# An antibody Fv against a YceI-like protein

Our target is a lipid/polyisoprenoid-binding YceI-like domain-containing protein from Bacteroidota, its residues written without a prefix: MNFTWIIALIGLTFGQLSDTKLYEVDKGSVYFRSDAPLELIEASSTELKGLINAEERTFAFSVPMSSFEGFNSPLQRVHFNENYMESKQYPNATFSGKIIENIDFTKDGLYTVRAKGQLNVHGIKRERIIRSELQVEEGQIEVRADFTVLLAEHDISIPKIVHQKIAEEIAVEIRAVFLPKTP

Our starting Fv, with heavy (H:) and light (L:) chains each numbered sequentially, is: VH: QVQLVQSGAEVKKPGSSVKVSCKASGGSFRNLPFSWVRQAPGQGLEWMGGIIVPSGTTNYAQKFQGRVTITADESTSTAYMELSSLRSEDTAVYYCARLRLSFPFGSSRKIFTLYIWGQGTTVTVSS VL: QSALTQPASVSASPGQSITISCTGTSSDVWLWNYVSWYQQHPGKAPKLLIFDANKRPSGVSHRFSGSKSGNTASLTISGLQAEDEADYYCASYNSNDHTVFGTGTKVTVL

A model of the two together, with the target as the first chain:
């Protein structure tokens, strides 16, 4: 048998010895809302990807900007991607860093943590500390995080002719379920 | 697997009180929310109230307000329900349940679902 | 405390599909996408079948499915089997953070 059989055998033995140290998003969503005086804009993506390394207390999230759907019209989605996010040049928004609190992911319960990391939107990184809620249940981690993004901090300009239709501060909500990642 | 083990059956006289315990076992239990539900013979499920741990915040169904007290001991992973001024119509099976949370978009509120149920405690109120 | 409305009973032959409806008012249900369903066999505690309208906990058969439309949640049991004979309850979460149960449906397998 080839290298594939060796990997399978090593994975079985190694998985038993190493415990669950990596968690991967199984189902994840990002929702955002621009609540401006003249227009409410909402969009969401179900293509959120993410990893948690429980041993190192590190995390990484990524969402393709082109995966956001909703908006008030198809043209608004085009403008979002072409004019504001420049999604061709900056295809993903990301957030990665460390969980400040020491959490034992083998113990079921509800936890409040602070995720400290680099938020990359529109190619501009800003350090954020985002309060997050975790529900650990029988080997799964469900994550909730609600925060805001200032467009100016990420070099996203709002033209004066639409400044009453696009909010300067965007509400963002993340919901994700992480499952143990098999080696 | 988490299990909930409730205290044994009780026979009570009208006007007395009953206190039912619900111990979580078979896992790690920190910050566990609980609800209590009862079922009279041949009847449907009736929500009595719940407690959010660690805050200790309780919420009771209006029907039981003033007669029910729900408490929890986080250190022993045990929830309690005490029902006072018992009447014959309080004869029922009393269930505890460990809650699961859902996090709706667009709200800071949480939704609780009755995920894991205890075996039930029969309380009989008779003269 | 009000209750969500369910049919009192539903019966069908093995292998058929059934659907149990669950309806209520805006005062009984904050969000319909978070309705749950419970199965209860005689003499036993209820068991969670569906949460968040359409999600199954681990170990629940794919024959059980949930949905919602407008102010109605539905539980569908496909490929009905003898062990599906039980009472079924929907539940919602209202604006006062109370759980509101349905009236219950007895399923009989003919």
């Amino acid at each position: 048998m080839n290298f594939t059989w060796i990997i399978a055998l090593i994975g079985l033995t190694f998985g038993q010895l190493s415990d669950t140290k990596l968690y991967e998003v199984d189902k994840g969503s990002v929702y955002f809302r621009s609540d401006a005086p003249l227009e409410l804009i909402e969009a969401s993506s179900t293509e959120l990807k993410g990893l948690i390394n429980a041993e190192e207390r590190t995390f990484a999230f990524s969402v393709p900007m082109s995966s956001f759907e909703g908006f008030n019209s198809p043209l608004q989605r085009v403008h979002f991607n072409e004019n504001y996010m420049e999604s061709k040049q900056y295809p993903n928004a990301t957030f990665s860093g460390k969980i400040i609190e020491n959490i034992d992911f083998t113990k079921d319960g509800l936890y409040t943590v602070r995720a400290k990391g680099q938020l990359n939107v529109h190619g501009i990184k800003r350090e954020r500390i985002i309060r997050s809620e975790l529900q650990v249940e029988e080997g799964q981690i469900e994550v909730r995080a609600d925060f805001t993004v200032l467009l100016a901090e990420h070099d996203i300009s709002i033209p004066k002719i639409v400044h009453q239709k696009i909010a300067e501060e965007i509400a963002v909500e993340i919901r994700a379920v992480f499952l143990p990642k098999t080696p | 697997q988490v299990q909930l083990v409730q205290s044994g059956a009780e026979v009570k006289k009208p006007g007395s009180s009953v206190k039912v315990s619900c111990k979580a076992s078979g896992g790690s239990f920190r910050n566990l929310p609980f609800s209590w539900v009862r079922q009279a013979p041949g009847q449907g499920l009736e929500w009595m109230g719940g407690i959010i741990v660690p805050s200790g915040t309780t919420n009771y169904a209006q029907k039981f307000q003033g007669r029910v007290t729900i408490t929890a001991d986080e250190s022993t992973s045990t929830a309690y329900m005490e029902l006072s001024s018992l009447r014959s119509e309080d004869t029922a099976v009393y269930y505890c349940a460990r809650l699961r949370l859902s996090f709706p978009f667009g709200s800071s509120r949480k939704i609780f679902t009755l995920y894991i149920w205890g075996q039930g405690t029969t309380v009989t109120v008779s003269s | 405390q009000s209750a969500l409305t369910q049919p009192a009973s539903v019966s069908a032959s093995p292998g058929q599909s059934i659907t149990i409806s669950c309806t209520g008012t805006s005062s009984d249900v904050w969000l319909w996408n978070y309705v749950s369903w419970y199965q209860q066999h005689p003499g036993k505690a209820p068991k969670l079948l569906i949460f968040d309208a359409n999600k199954r906990p681990s170990g629940v058969s794919h024959r059980f499915s949930g949905s919602k439309s407008g102010n109605t949640a539905s539980l569908t049991i496909s490929g009905l089997q003898a062990e599906d004979e039980a009472d079924y309850y929907c539940a919602s979460y209202n604006s006062n953070d109370h759980t509101v149960f349905g009236t219950g449906t007895k399923v009989t397998v003919l």

Every structure and binding effect here is a computer's prediction, presumably reasonable but never measured.

## 1. H:F103R

We begin with H:F103R, a large predicted regression from the starting design. H:Phe103, in CDR-H3, lies against Glu142, Arg144 and Arg175, and its backbone hydrogen-bonds to Arg175. With arginine there, the model finds no reliable pose. Plausibly, trading a flat ring for a positive charge is costly beside the target's own arginines.

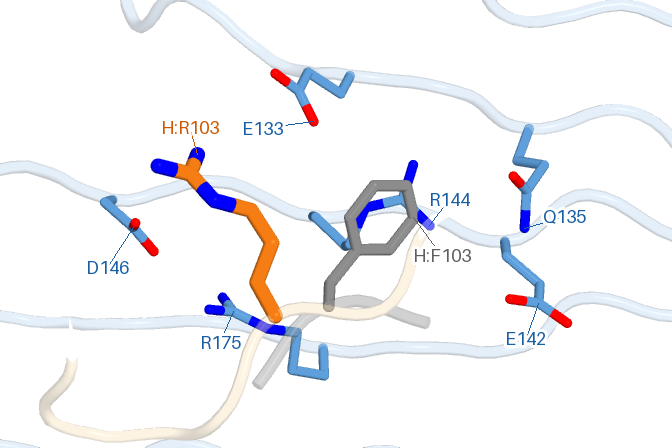
H:F103R near Glu133, Glu142, Arg144 and Arg175, with the old side chain gray, the new one orange and target residues blue. Throughout, dashed lines are the polar contacts of just the one model drawn; the text goes by what most predictions agree on, which may be fewer bonds.

## 2. H:R109Y

Let's talk about H:R109Y, which is predicted to hurt binding. Either side chain at this CDR-H3 position only grazes Arg144. Next door, H:Ser108 loses its backbone hydrogen bond to Arg144, while H:Asn31 gains contacts with Leu110 and Tyr111. The cost may be indirect, through the loop's shape.

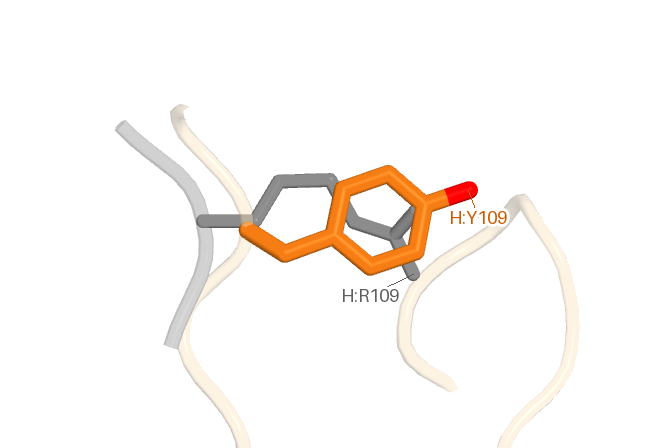
H:R109Y, with no target residue close enough to be drawn.

## 3. H:L101P + H:S108G + H:K110V

If we made H:L101P + H:S108G + H:K110V, binding would probably be badly compromised. In the working design, H:Leu101 rests on Leu110 and makes a backbone hydrogen bond to Gln135, H:Ser108's backbone bonds to Arg144, and H:Lys110 pairs with Glu133. The variant has no trustworthy pose. Proline lacks a backbone NH and valine lacks a charge, but we cannot separate the substitutions' effects.

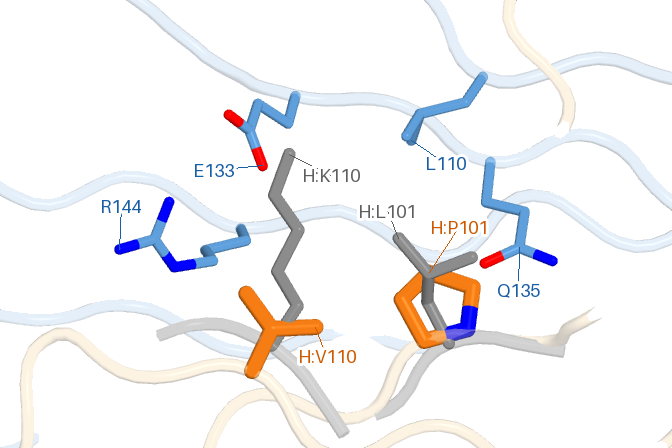
H:L101P and H:K110V, with Leu110, Glu133, Gln135 and Arg144.

## 4. H:G106L

With H:G106L, the predicted grip is far looser than before. H:Gly106, in CDR-H3, offers just a backbone hydrogen bond to Glu173, and with leucine no convincing complex emerges. Perhaps a branched, greasy side chain is a poor match for this polar patch.

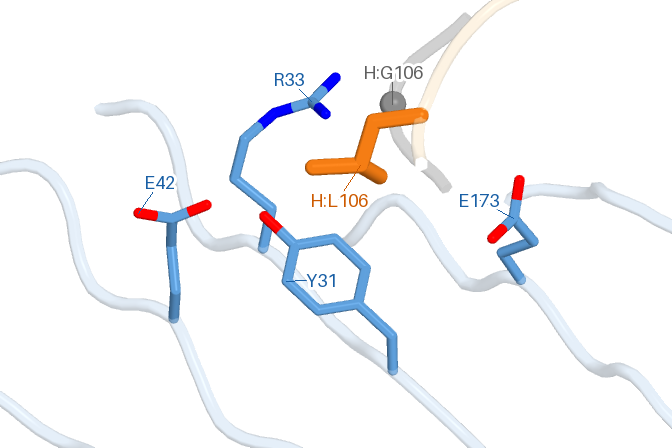
H:G106L, with Tyr31, Arg33, Glu42 and Glu173.

## 5. H:R100N

The H:R100N variant is expected to bind much less tightly than the working design. H:Arg100 forms a salt bridge with Glu142, and with asparagine the pose becomes uncertain. Asparagine is short and neutral, so it may neither keep that bridge nor offer enough surface in its place.

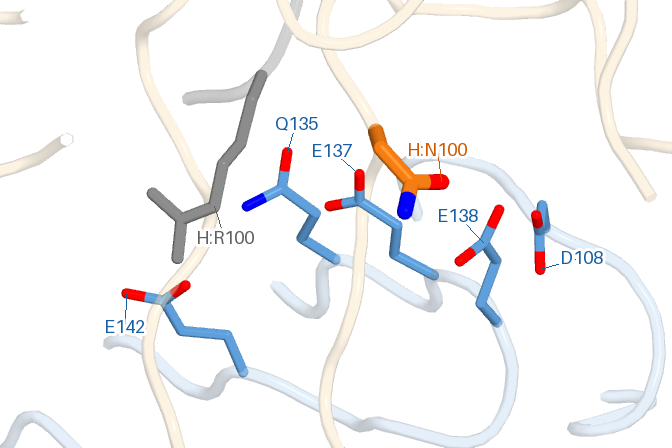
H:R100N laid onto the earlier design's pose, with Gln135, Glu137 and Glu142.

## 6. H:G106H

Next is H:G106H, a predicted improvement on the working design. Histidine keeps the backbone bond to Glu173, adds a side-chain hydrogen bond to it, and settles against Tyr31. Meanwhile, H:Phe103's packing moves from Arg175 toward Glu133. A polar ring seems to suit this patch, since it can both pack and hydrogen-bond. This becomes the working design.

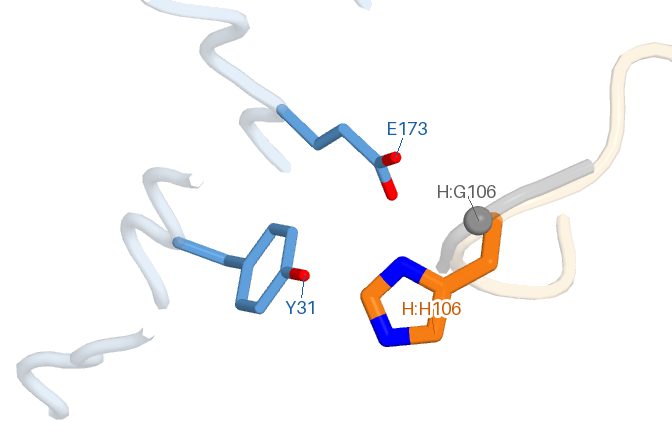
H:G106H, with Tyr31 and Glu173.

## 7. H:L101V + H:F103S + H:S108G

Consider H:L101V + H:F103S + H:S108G, which is predicted to weaken binding. H:Val101 preserves leucine's contacts. H:Ser103 hydrogen-bonds to Arg144 and touches Arg175, but gives up the ring's contacts with Glu133, Gln135, Glu142 and Val143. H:Gly108 loses the backbone bond to Arg144. The pose shifts, bringing new contacts at Asp108, Tyr111 and Glu138 but costing H:His106 its side-chain bond. Lost packing may matter, though no substitution is isolated.

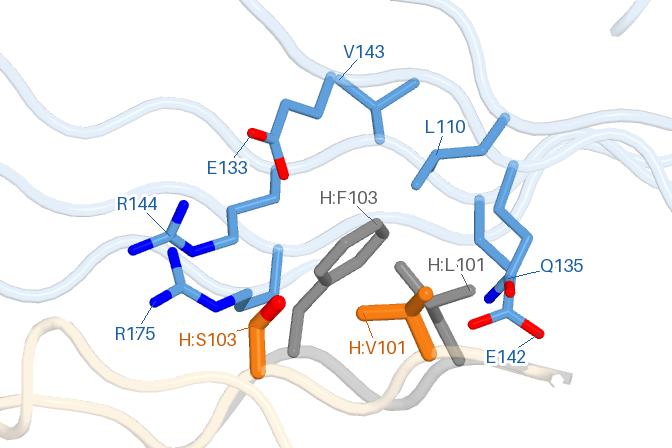
H:F103S and H:L101V, with Leu110, Glu133, Gln135, Arg144 and Arg175.

## 8. H:F105Y

If we made H:F105Y, binding would probably be about the same. H:Phe105, in CDR-H3, touches Ser29, Tyr31, Glu173 and Arg175. Tyrosine hydrogen-bonds to Ser29 and stays against Glu173 and Arg175, but leaves Tyr31, and CDR-H1 contacts rearrange a little. It looks like an even trade, so we keep phenylalanine.

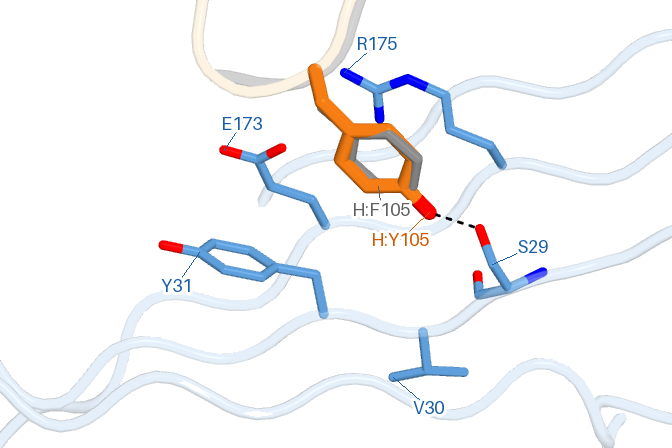
H:F105Y, with Ser29, Tyr31, Glu173 and Arg175.

## 9. H:P104G

H:P104G leaves the modelled grip far looser. Glycine retains proline's backbone hydrogen bond to Arg175, so the local contact doesn't explain the drop. The losses lie elsewhere: H:Leu32 leaves Gly109, H:His106 loses its side-chain bond to Glu173, and H:Tyr115 its bond to Glu138. Proline's rigidity may hold CDR-H3 in shape.

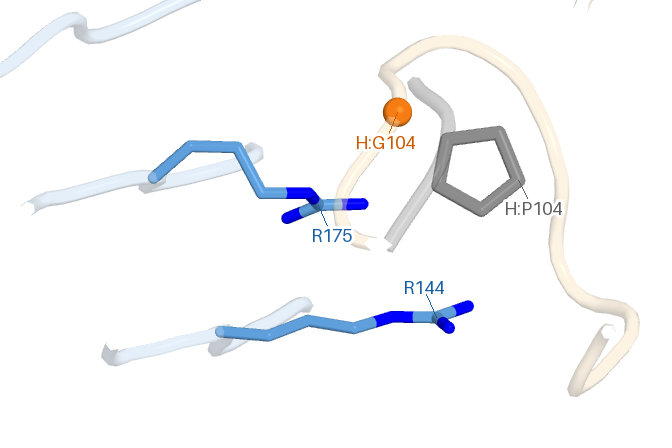
H:P104G, with Arg144 and Arg175.

## 10. H:R100L + H:F105Y + H:I116R

The H:R100L + H:F105Y + H:I116R variant is expected to bind about as tightly as the working design. H:Leu100 gives up the Glu142 salt bridge and leans on Gln135 and Glu137. H:Tyr105 again bonds to Ser29. H:Arg116 pairs with Glu138, where isoleucine only brushed Glu137. So the Glu142 bridge appears dispensable here, perhaps because the new contacts compensate. We carry none of these forward.

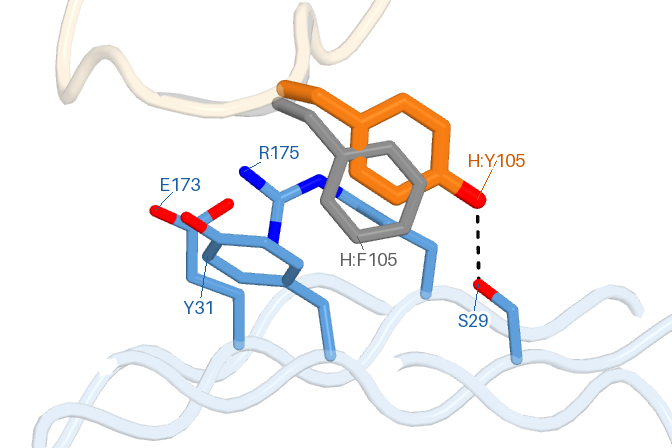
H:F105Y, with Ser29, Tyr31, Glu173 and Arg175.

## 11. H:F103W

Now H:F103W, a predicted step up from the working design. Tryptophan keeps phenylalanine's contacts, extends its packing to Leu134 and Arg175, and hydrogen-bonds to Glu133. The larger ring apparently covers more of these strands, while its NH suits the acidic neighbor. This is our new working design.

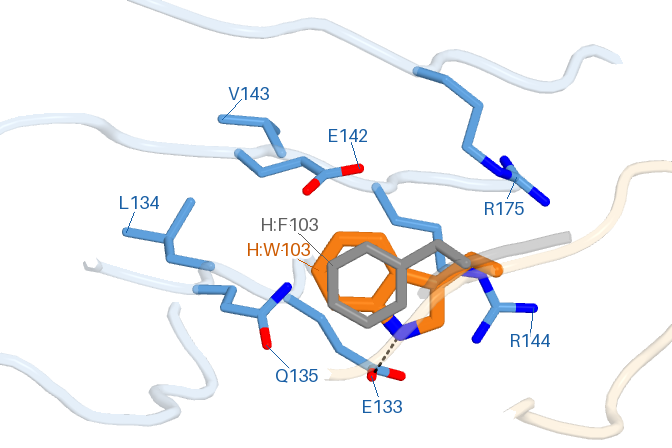
H:F103W, with Glu133, Leu134, Glu142, Arg144 and Arg175.

## 12. H:L101K + H:W103F + H:H106R

Let's talk about H:L101K + H:W103F + H:H106R, which is predicted to help binding. H:Lys101 keeps leucine's contacts with Leu110 and Gln135 and adds a salt bridge to Glu133. Returning to H:Phe103 surrenders tryptophan's extra reach and its bond to Glu133. H:Arg106 loses histidine's side-chain bond to Glu173 but keeps the backbone one, hydrogen-bonds to Tyr31 and pairs with Glu42, despite nearing the like-charged Arg33.

Elsewhere, H:Pro104's backbone bond moves from Arg175 to Arg144, and H:Tyr115 lets go of Glu138. The new salt bridges may outweigh the losses, but credit belongs to the set, which we carry forward whole.

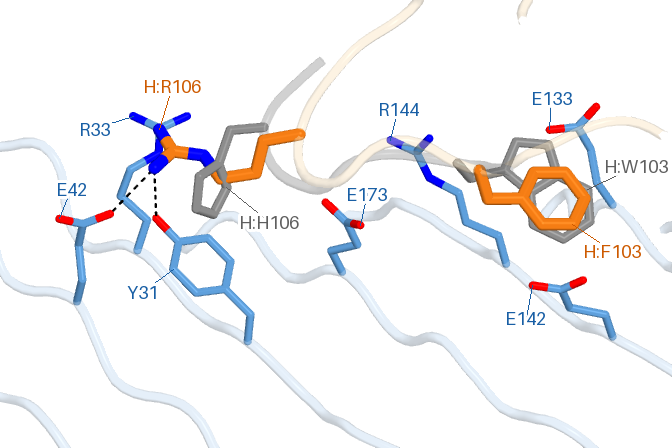
H:W103F and H:H106R, with Tyr31, Arg33, Glu42, Glu133, Arg144 and Glu173.

## 13. H:G27P

If we made H:G27P, binding would probably suffer greatly. H:Gly27, in CDR-H1, just skims Lys107 and Asp108. Proline makes no lasting contact, and neighboring H:Ser28 comes away from Tyr111. These changes seem small for such a drop; perhaps the loop needs a backbone shape that proline cannot adopt.

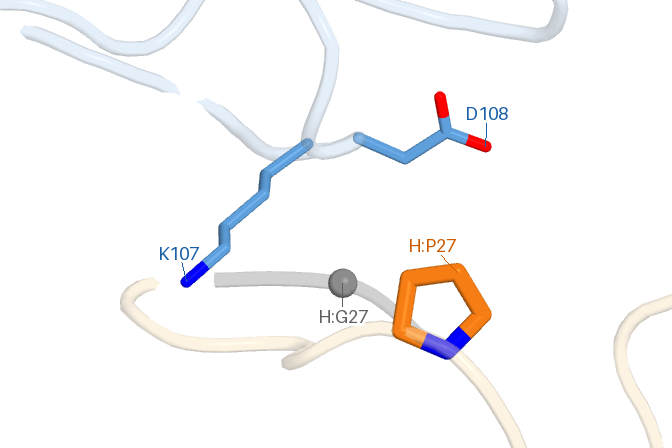
H:G27P, with Lys107 and Asp108.

## 14. H:S28F

With H:S28F, the predicted grip is much looser than before. H:Ser28 makes a backbone-to-backbone hydrogen bond with Asp108 and nestles against Tyr111. Phenylalanine loses both and touches Lys107 instead. Its bulk probably keeps the backbones from meeting.

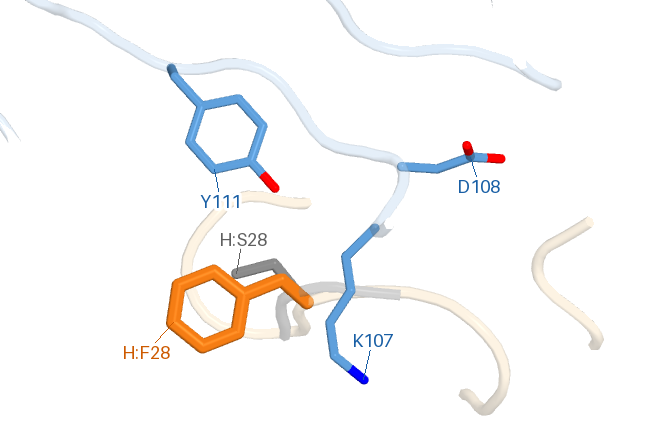
H:S28F, with Lys107, Asp108 and Tyr111.

## 15. H:K101S + H:S107K + L:S58I

The H:K101S + H:S107K + L:S58I variant is expected to bind far less tightly than the working design. Serine is too short to replace H:Lys101 against Leu110 and Glu133. H:Ser107's backbone bonds to Arg144, which lysine might repel. L:Ser58, in CDR-L2, hydrogen-bonds to Glu138, as isoleucine's side chain cannot. Without a dependable pose, any of these could be responsible.

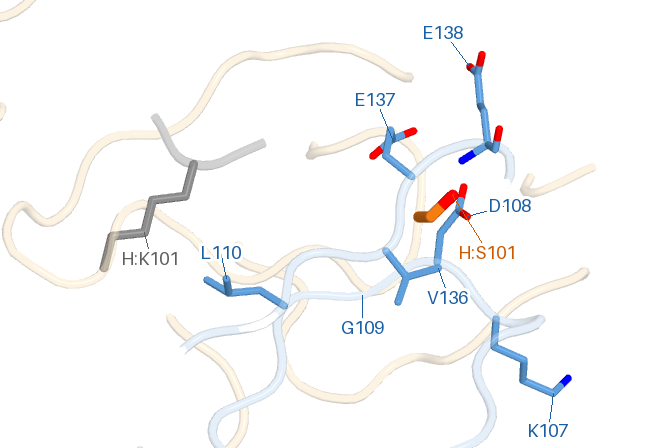
H:K101S laid onto the earlier design's pose, with Asp108, Leu110 and Glu137.

## 16. H:P33V + H:F105G + L:S58V

Next is H:P33V + H:F105G + L:S58V, a large predicted regression. In the working design, H:Pro33 sits against Leu110, H:Phe105 against Tyr31 and Glu173, and L:Ser58 bonds to Glu138. The model cannot place the variant with confidence. Losing a ring, a hydroxyl and proline's stiffness could each contribute, and we cannot tell how much.

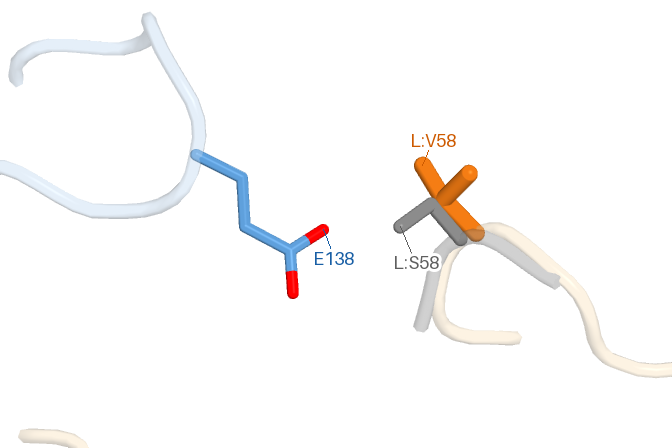
L:S58V laid onto the earlier design's pose, with Glu138.

## 17. H:F103L

Consider H:F103L, which is predicted to hurt binding severely. H:Phe103 spreads across Glu133, Gln135, Glu142 and Arg144, and with leucine no credible pose remains. Taken with the arginine, serine and tryptophan variants, this suggests that the site prefers a broad aromatic face, and that hydrophobicity alone is insufficient.

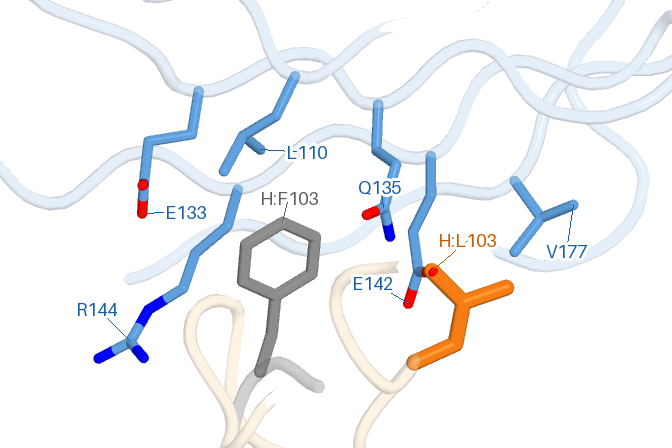
H:F103L laid onto the earlier design's pose, with Glu133, Gln135, Glu142 and Arg144.

## What this target wants

The best overall is design 12, which differs from the start by H:L101K + H:G106R. It is predicted to bind far better than the start, with a confidently modelled interface.

Its sequence is: VH: QVQLVQSGAEVKKPGSSVKVSCKASGGSFRNLPFSWVRQAPGQGLEWMGGIIVPSGTTNYAQKFQGRVTITADESTSTAYMELSSLRSEDTAVYYCARLRKSFPFRSSRKIFTLYIWGQGTTVTVSS VL: QSALTQPASVSASPGQSITISCTGTSSDVWLWNYVSWYQQHPGKAPKLLIFDANKRPSGVSHRFSGSKSGNTASLTISGLQAEDEADYYCASYNSNDHTVFGTGTKVTVL

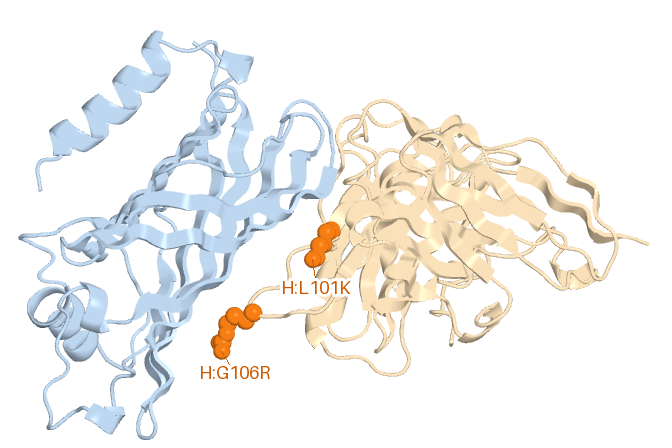
The whole final complex, with the target pale blue, the binder pale orange and side chains that differ from the start as orange spheres.

The predictions favor a CDR-H3 that lays aromatic rings across the target's strands and reaches its acidic residues. H:103 needs phenylalanine or tryptophan, with tryptophan ahead in the direct comparison, and H:105 accepts phenylalanine or tyrosine. H:106 does best with a polar side chain able to touch Tyr31 and bond to a glutamate: histidine, or arginine in combination. Lysine at H:101, also favored only in combination, spans Leu110 and Glu133. H:Arg98 and H:Arg100 supply further salt bridges, though the latter can be exchanged when other contacts are added.

The predictions also favor preserving the loops' shapes, with proline at H:104, glycine at H:27 and a small serine at H:28, and keeping H:Arg109 despite its slight contact. They argue against arginine or leucine at H:103, leucine at H:106, asparagine at H:100, and stripping several contacting side chains at once.